The target is a DUF1828 domain-containing protein from Marinospirillum sp., possibly a single domain of it.

Target sequence: MNCEDAGALLNLTCKPVTDGLVFLQSPLSLAFDGSGLGAYVQELGNERYRISDNANTLFAAQTFGMASNAKRADQLQQIARSCKVELSDHGELFTVCKAEELPWFLARFMDAMTRIGQACLPRSGQAI

Starting nanobody binder, numbered sequentially along the chain: QVQLVETGGGLVQAGGSLRLSCAASGNLSSDATMGWFRQAPGKQRELVAAITSSGSTNYADSVKGRFTISRDNTKGSVYLQMNSLKPEDTAVYYCAARARDEYGLRTVYWGRGTQVTVSS

This is the structural model for those sequences.
């Protein structure tokens, strides 16, 4: 996928990264630092795509002081799975889909990032 | 394009010390948060320490009091002083930076990692 192919997708801002890889930026923001939500979309061949946050969501949460432990890891895995997203052992959120499913999977991916960001706040409603 | 390069890893005896260094090549934004993560085989990658552009730090509980993160904003470098090392600290250590790109969007840059092995 390149930005010419992705340009009208969900009104997301597209940035080229390398051949077959783009970054799609949402106007929505992460709760804990106000930064924009975004995802990498990688071509896999056979009309399949991989969506990934490059571990950005957990990086931001952990640097804001979220404790890393088994209970927290289970909670985040549950949130990711509810959105059909996987959370890898190196903190990457990702999923794989077909080209025809991409708008739906992107929406669920952004939802997962938002919900994980909220779950990682050090106390509900407190700013860091 | 930003690249992060870690140096200073190696083999050390329990109770010993190591200092990791990470240098950024390219234009890393002045508001970057930098940090060190580690991953042992079969384990989840975990935060070790992070430092903001203003100097605020955050440490994993398992390393508090033993590890110290610091940065040189002039060089775009980050350092990890690791004291009182334990075999449990054995892992690949990754430098990482979360910074604004040319569009103002935050992204994460990862280094390739450096091995730290602590023997008993």

All structures and outcomes here are computed rather than measured, with each mutation judged by how a model rates the predicted interface.

Round 1 puts isoleucine in place of the binder's Thr33, a CDR1 residue resting against target Thr63. The modelled interaction gets weaker, and the starting design remains the baseline. No reliable binding pose emerges, so it is only a guess that the spot suits a smaller, more polar side chain.

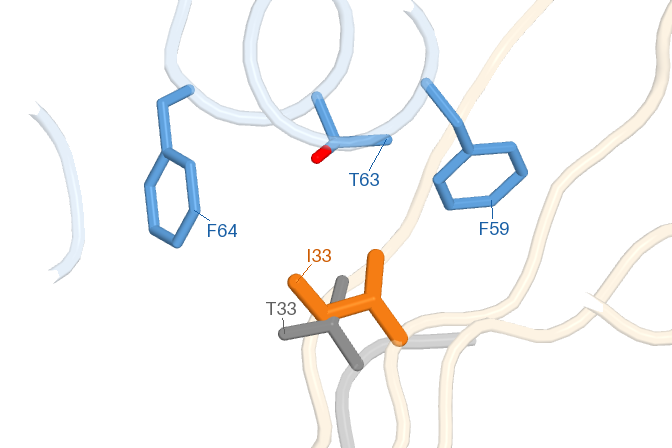
Isoleucine in place of Thr33 near target Phe59, Thr63 and Phe64, with the old side chain gray, the new one orange and target residues blue. Here and below, any dashes link polar atoms that lie close in one sampled model; the text counts only contacts that most of the models share.

Round 2 changes CDR3, with alanine in place of Arg98 and methionine in place of Tyr103. The arginine forms a salt bridge with target Asp33, hydrogen-bonds to Asn56 and lies against Phe59, while the tyrosine only grazes target Pro16. By the model, this variant is far less likely to bind. It cannot be placed with confidence. Losing the arginine's contacts is the likelier cause, though the mutations are not separated.

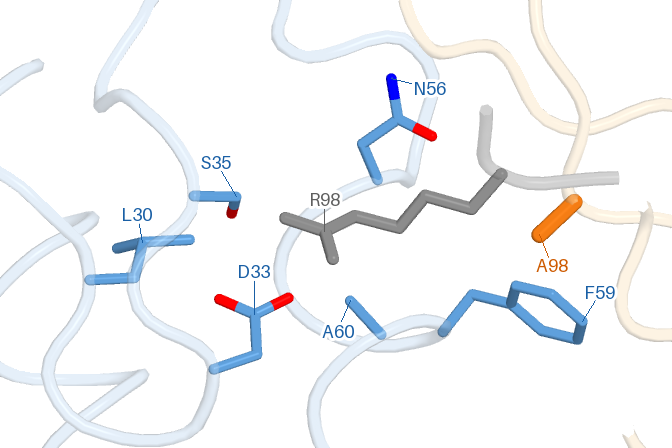
Alanine in place of Arg98, with target Asp33, Ser35, Asn56 and Phe59.

Round 3 tries arginine in place of CDR3's Asp101, which has no consistent contact with the target. The prediction hardly moves, and the baseline stays. The arginine brushes target Val17 and Tyr40. Elsewhere, binder Arg106 gains a salt bridge with target Asp33 and binder Gln39 a hydrogen bond to the backbone of target Asp89, without evident benefit.

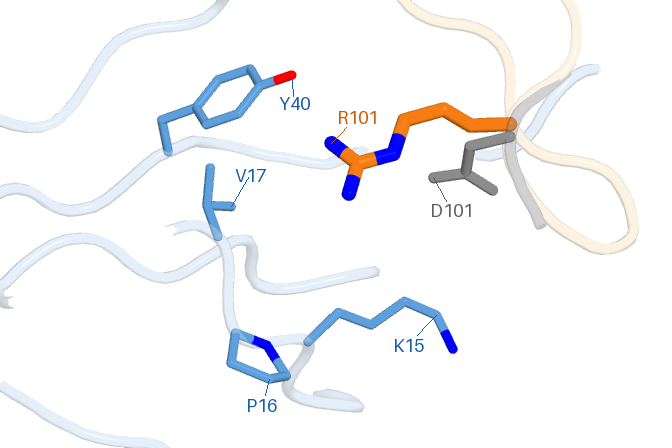
Arginine in place of Asp101, with target Lys15, Pro16, Val17 and Tyr40.

Round 4 pairs glutamine in place of the same Asp101 with tryptophan in place of Thr107, a CDR3 residue in slight contact with target Tyr40. The modelled interaction gets much weaker, and both mutations are dropped. The model settles on no dependable pose. Tryptophan may be too bulky here, but the glutamine could also be responsible.

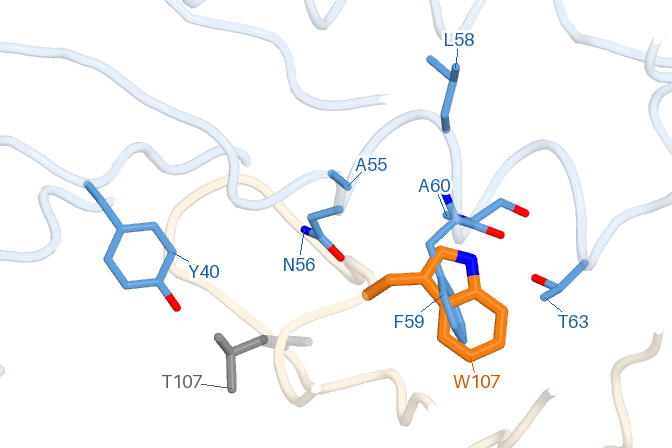
Tryptophan in place of Thr107, laid onto the earlier design's pose, with target Tyr40, Ala55, Asn56 and Phe59.

Round 5 brings glycine in place of Ala96 and proline in place of Arg106, both in CDR3. The alanine sits against target Phe59, and the arginine only skims target Asp33, Ser35 and Asn56. This design is far more likely to bind, by the model, and becomes the baseline.

Gly96 keeps little contact with target Phe59, while Pro106 nestles against target Phe23 and Asn56 and makes backbone hydrogen bonds to Tyr40 and Asn56. Binder Val108 now reaches target Ala55, and binder Gln44 bonds to the backbone of target Asp89. Proline may hold the loop in a fitting shape and glycine may give it room, but neither can be credited alone.

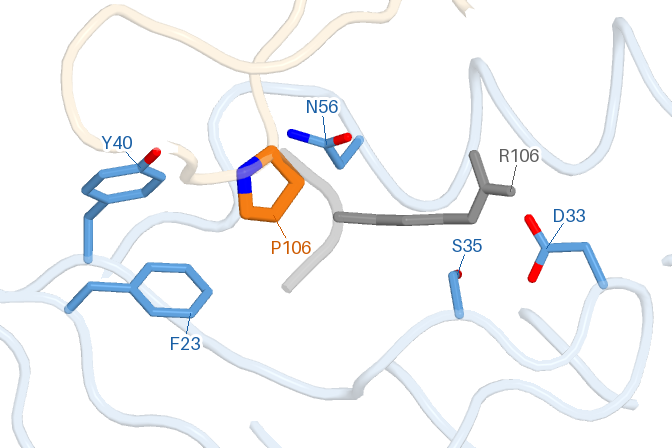
Proline in place of Arg106, with target Phe23, Asp33, Tyr40 and Asn56.

Round 6 places phenylalanine in place of Thr107, which now lightly touches target Asn54 and Asn56. The modelled interaction gets stronger, and the mutation joins the baseline. The ring lies against target Tyr40 and Asn54, probably covering surface that threonine could not. Next door, binder Val108 trades its contact with target Ala55 for a backbone hydrogen bond to Asn54.

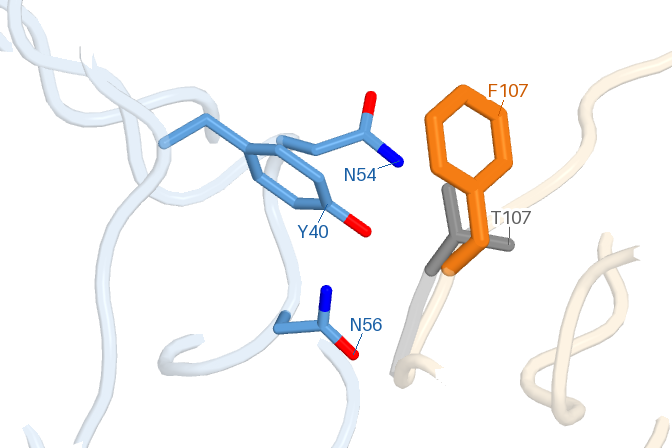
Phenylalanine in place of Thr107, with target Tyr40, Asn54 and Asn56.

Round 7 tests asparagine in place of Asp101, which in this baseline grazes target Tyr40. The model finds the variant more likely to bind, so it is carried forward. Asn101 hydrogen-bonds to that tyrosine. A short, neutral amide seems to suit this partner, since it keeps aspartate's size and can donate as well as accept hydrogen bonds.

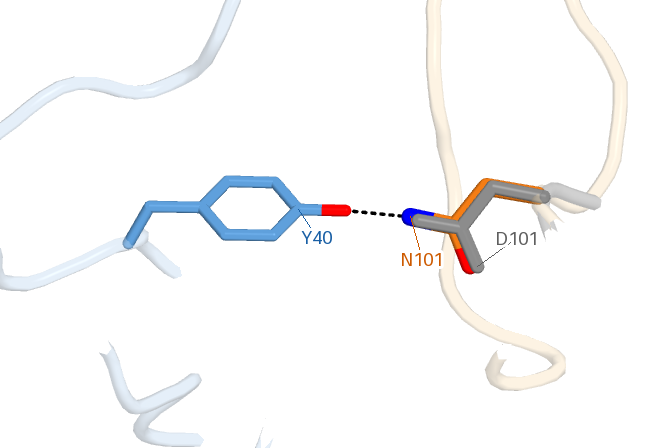
Asparagine in place of Asp101, with target Tyr40.

Round 8 has isoleucine in place of Val108, the CDR3 residue that rests on target Asn56 and Phe59 and bonds through its backbone to Asn54. Predicted binding is essentially unchanged, and valine stays. Isoleucine preserves these contacts and also leans on target Asn54, but binder Pro106 loses its backbone bond to target Asn56. The gain and loss may cancel.

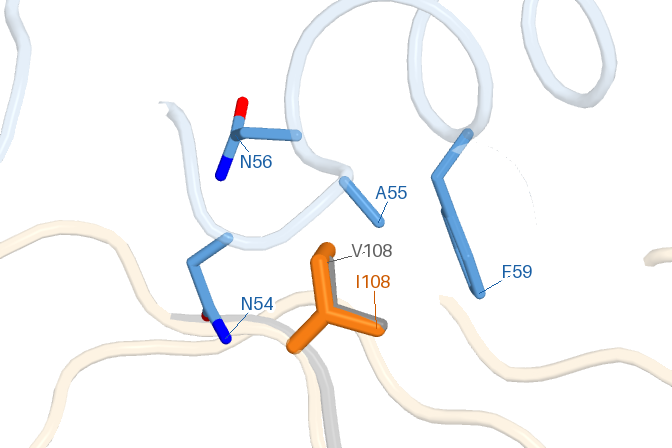
Isoleucine in place of Val108, with target Asn54, Ala55, Asn56 and Phe59.

Round 9 moves to CDR2, with tyrosine in place of Asn58. The asparagine hydrogen-bonds to the backbone of target Gln62 and sits against Gly65. The variant is much less likely to bind, by the model, and is set aside. Its pose is uncertain, but a rigid ring plausibly has too little room so close to the target's backbone.

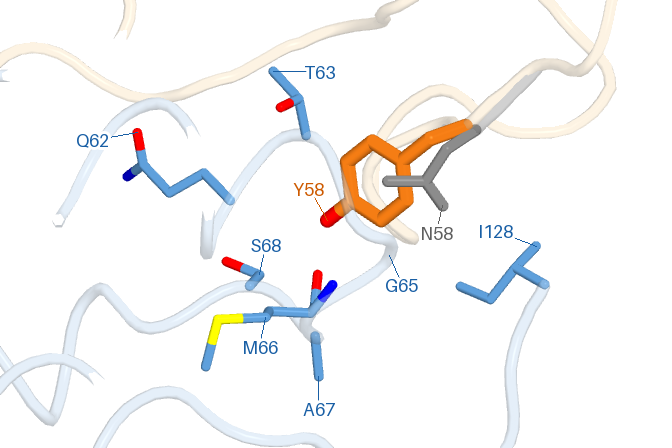
Tyrosine in place of Asn58, laid onto the earlier design's pose, with target Gln62, Thr63, Gly65 and Met66.

Round 10 uses tyrosine in place of Phe107, whose ring meets target Tyr40 and Asn54. The modelled interaction holds about level, so phenylalanine remains. Tyrosine touches the same residues, and its hydroxyl appears to add nothing useful.

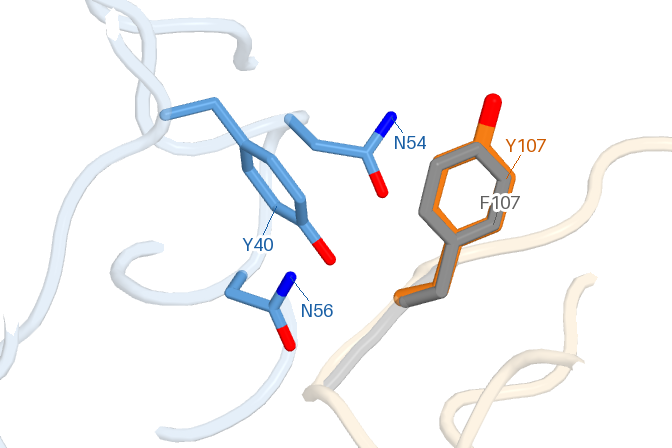
Tyrosine in place of Phe107, with target Tyr40, Asn54 and Asn56.

Round 11 puts methionine in place of Val108, again altering the residue that meets target Asn54, Asn56 and Phe59. The modelled interaction weakens sharply, and the baseline stands. Methionine retains only the Phe59 contact, and binder Pro106 loses its backbone bond to target Asn56, although binder Gln39 gains a bond to the backbone of target Asp89. Valine and isoleucine both branch next to the backbone, which may keep this stretch extended and aligned with the target.

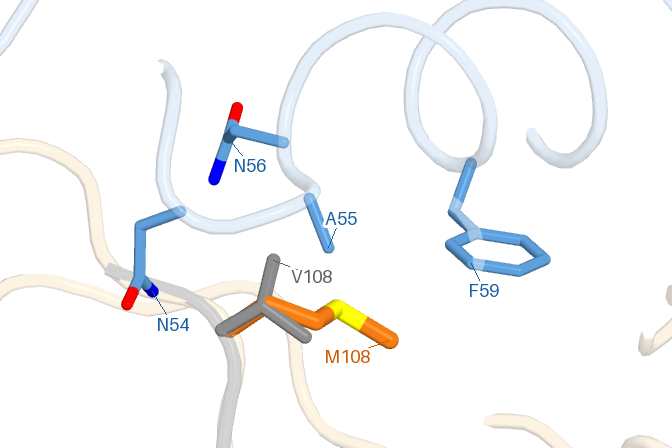
Methionine in place of Val108, with target Asn54, Ala55, Asn56 and Phe59.

Round 12 tries tyrosine in place of Ala50, a CDR2 residue lying against target Thr63. By the model, binding becomes far less likely, and alanine is kept. Tyrosine still touches target Thr63 and even hydrogen-bonds to its backbone. However, binder Leu47 loses contact with that threonine, and binder Asn58 and Asn101 lose their bonds to target Gln62 and Tyr40, respectively. The large ring probably nudges the partners out of alignment.

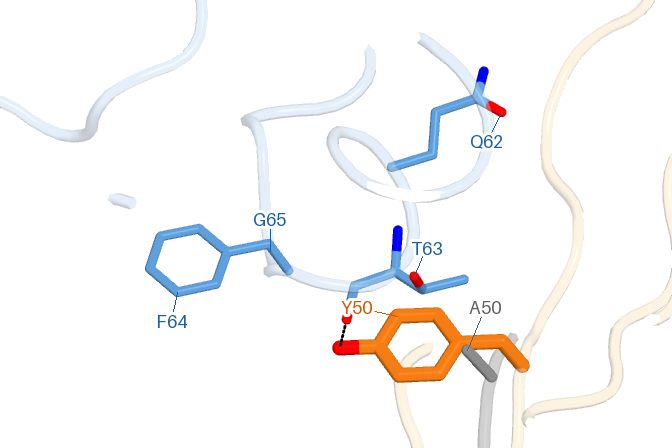
Tyrosine in place of Ala50, with target Gln62, Thr63, Phe64 and Gly65.

Round 13 combines lysine in place of Asn58, which contacts target Gln62 and Gly65, with glutamine in place of Phe107, which contacts target Tyr40 and Asn54. The variant is about as likely to bind, by the model, and neither mutation is adopted. Lys58 only brushes target Thr63 and Phe64, Gln107 skims target Tyr40, Asn54 and Asn56, and binder Val108 regains target Ala55. These sparser contacts do not explain the even result, which suggests that neither original side chain is indispensable.

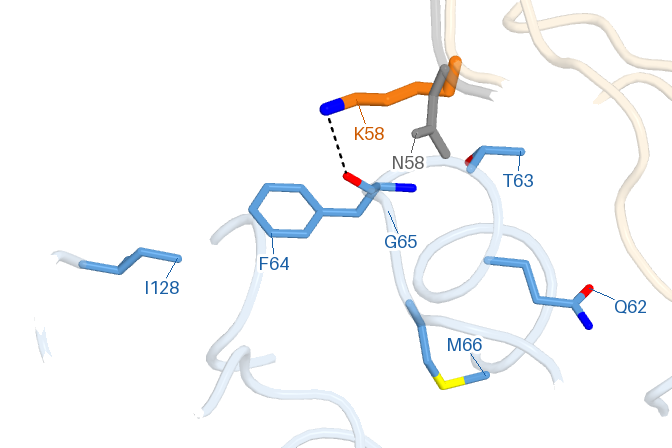
Lysine in place of Asn58, with target Gln62, Thr63, Phe64 and Gly65.

Round 14 introduces tyrosine in place of Leu105, a CDR3 residue set against target Lys15, Phe23 and Tyr40. The modelled interaction is neither clearly stronger nor weaker, and leucine stays. Tyrosine keeps those neighbours, extends to target Pro16 and Val17, and hydrogen-bonds to the Pro16 backbone. Leucine may already cover the part of this patch that matters.

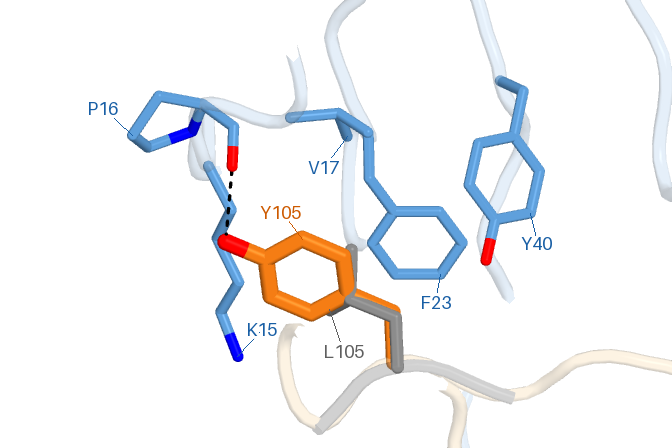
Tyrosine in place of Leu105, with target Lys15, Pro16, Val17, Phe23 and Tyr40.

Round 15 puts glutamate in place of Arg98. In this baseline the arginine forms a salt bridge with target Asp33, hydrogen-bonds to Ser35 and Asn56, and lies along Phe59 and Ala60. The modelled interaction gets weaker, so arginine is retained. Glutamate keeps only the Phe59 contact. Losing the polar network probably accounts for the decline, perhaps compounded by repulsion from target Asp33.

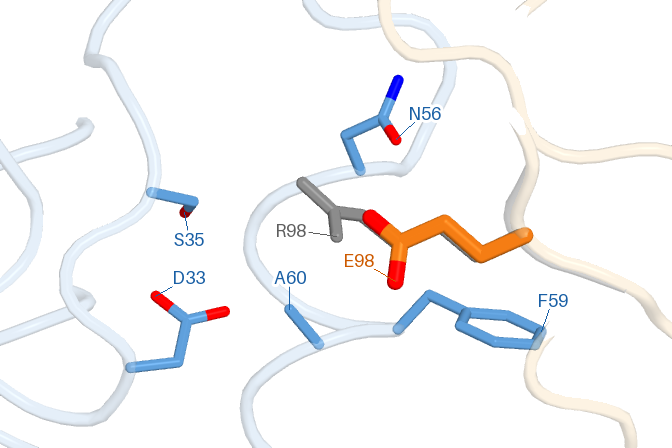
Glutamate in place of Arg98, with target Asp33, Ser35, Asn56, Phe59 and Ala60.

Round 16 joins asparagine in place of Tyr103 with tyrosine in place of Leu105. Tyr103 now rests on target Val17 and Thr18, and Leu105 on target Lys15, Phe23 and Tyr40. The predicted chance of binding stays much the same, as does the baseline. Asn103 only grazes target Pro16 and Val17. Tyr105 contacts target Lys15, Pro16, Val17 and Phe23 and again bonds to the Pro16 backbone. Since Tyr105 alone was also neutral, the ring at 103 seems dispensable, at least in its company.

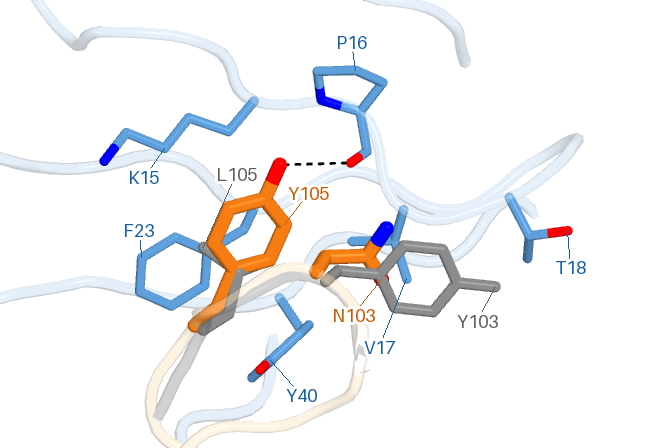
Tyrosine in place of Leu105 and asparagine in place of Tyr103, with target Lys15, Pro16, Val17, Thr18 and Phe23.

Round 17 tests lysine in place of Val108, beside target Asn54, Asn56 and Phe59. The model rates this variant far less likely to bind, and it is discarded. No trustworthy pose is found. Like methionine, lysine is long and unbranched, and it would also bring a charge up against the ring of target Phe59.

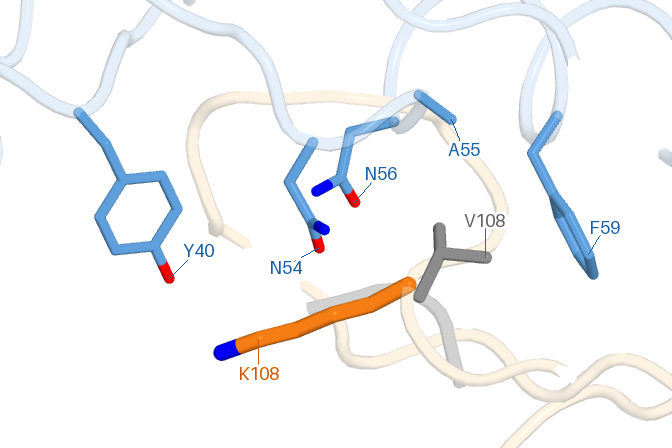
Lysine in place of Val108, laid onto the earlier design's pose, with target Asn54, Ala55, Asn56 and Phe59.

Round 18 has isoleucine in place of Leu105, which touches target Lys15, Phe23 and Tyr40, and methionine in place of Phe107, which touches target Tyr40 and Asn54. The modelled interaction gets weaker, and neither is kept. Ile105 holds the same contacts, Met107 keeps only target Tyr40, and binder Pro106 gains contact with target Asn56. Binder Asn101 loses its bond to target Tyr40, and binder Tyr103 leaves target Val17 and Thr18. The loop seems to shift, though either mutation could cause that.

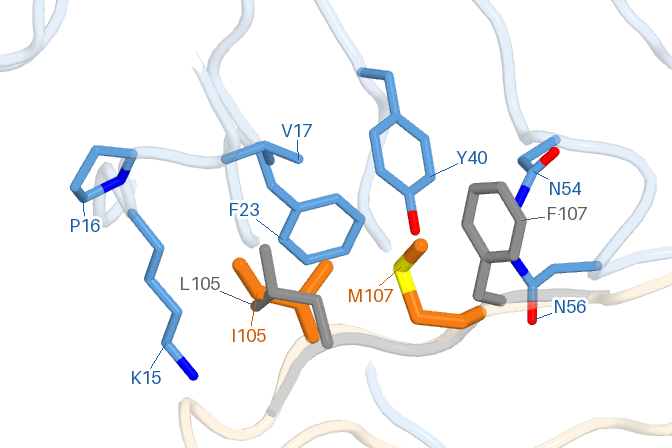
Isoleucine in place of Leu105 and methionine in place of Phe107, with target Lys15, Phe23, Tyr40 and Asn54.

The best design overall is the baseline from round 7, carrying Gly96, Asn101, Pro106 and Phe107. Its interface is confidently predicted, and by the model it is far more likely to bind than the starting nanobody.

Final sequence: QVQLVETGGGLVQAGGSLRLSCAASGNLSSDATMGWFRQAPGKQRELVAAITSSGSTNYADSVKGRFTISRDNTKGSVYLQMNSLKPEDTAVYYCGARARNEYGLPFVYWGRGTQVTVSS

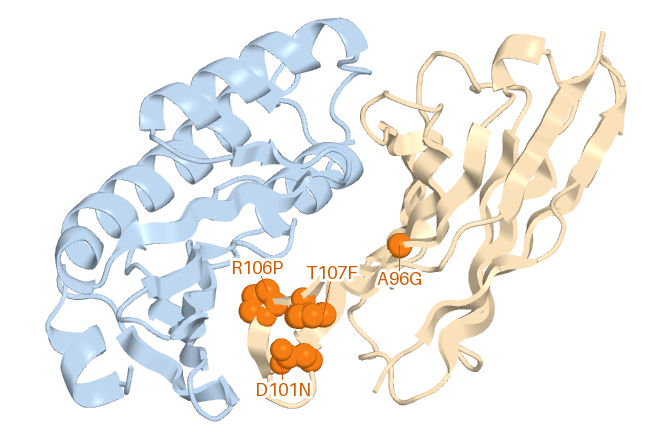
The whole final complex, with the target pale blue, the binder pale orange and side chains that differ from the start as orange spheres.

Against this target, the predictions favor a CDR3 that lies closely along Phe23, Tyr40, Asn54 and Asn56. On the binder, that means proline at 106, introduced together with glycine at 96, and a compact, branched hydrophobic residue at 108, with backbone hydrogen bonds at both 106 and 108. Arginine at 98 suits target Asp33, Ser35 and Asn56, and asparagine at 101 suits target Tyr40. Phenylalanine or tyrosine serves at 107, though glutamine is tolerated alongside Lys58. Leucine or tyrosine fits at 105, and 103 appears less demanding.

The predictions also favor keeping the binder's small Thr33 and Ala50 against target Thr63. In the framework, which is never mutated here, binder Phe37 and Trp110 lie against target Phe59, Leu47 meets target Gln62 and Thr63, and Gln39, Gln44 and Arg45 hydrogen-bond to target Asp89.

The modelled results argue against tyrosine at binder positions 50 and 58, isoleucine at 33, an acid at 98, and long, unbranched side chains at 108. Added contacts are not enough on their own, and the predictions favor those that leave the surrounding hydrogen bonds in place.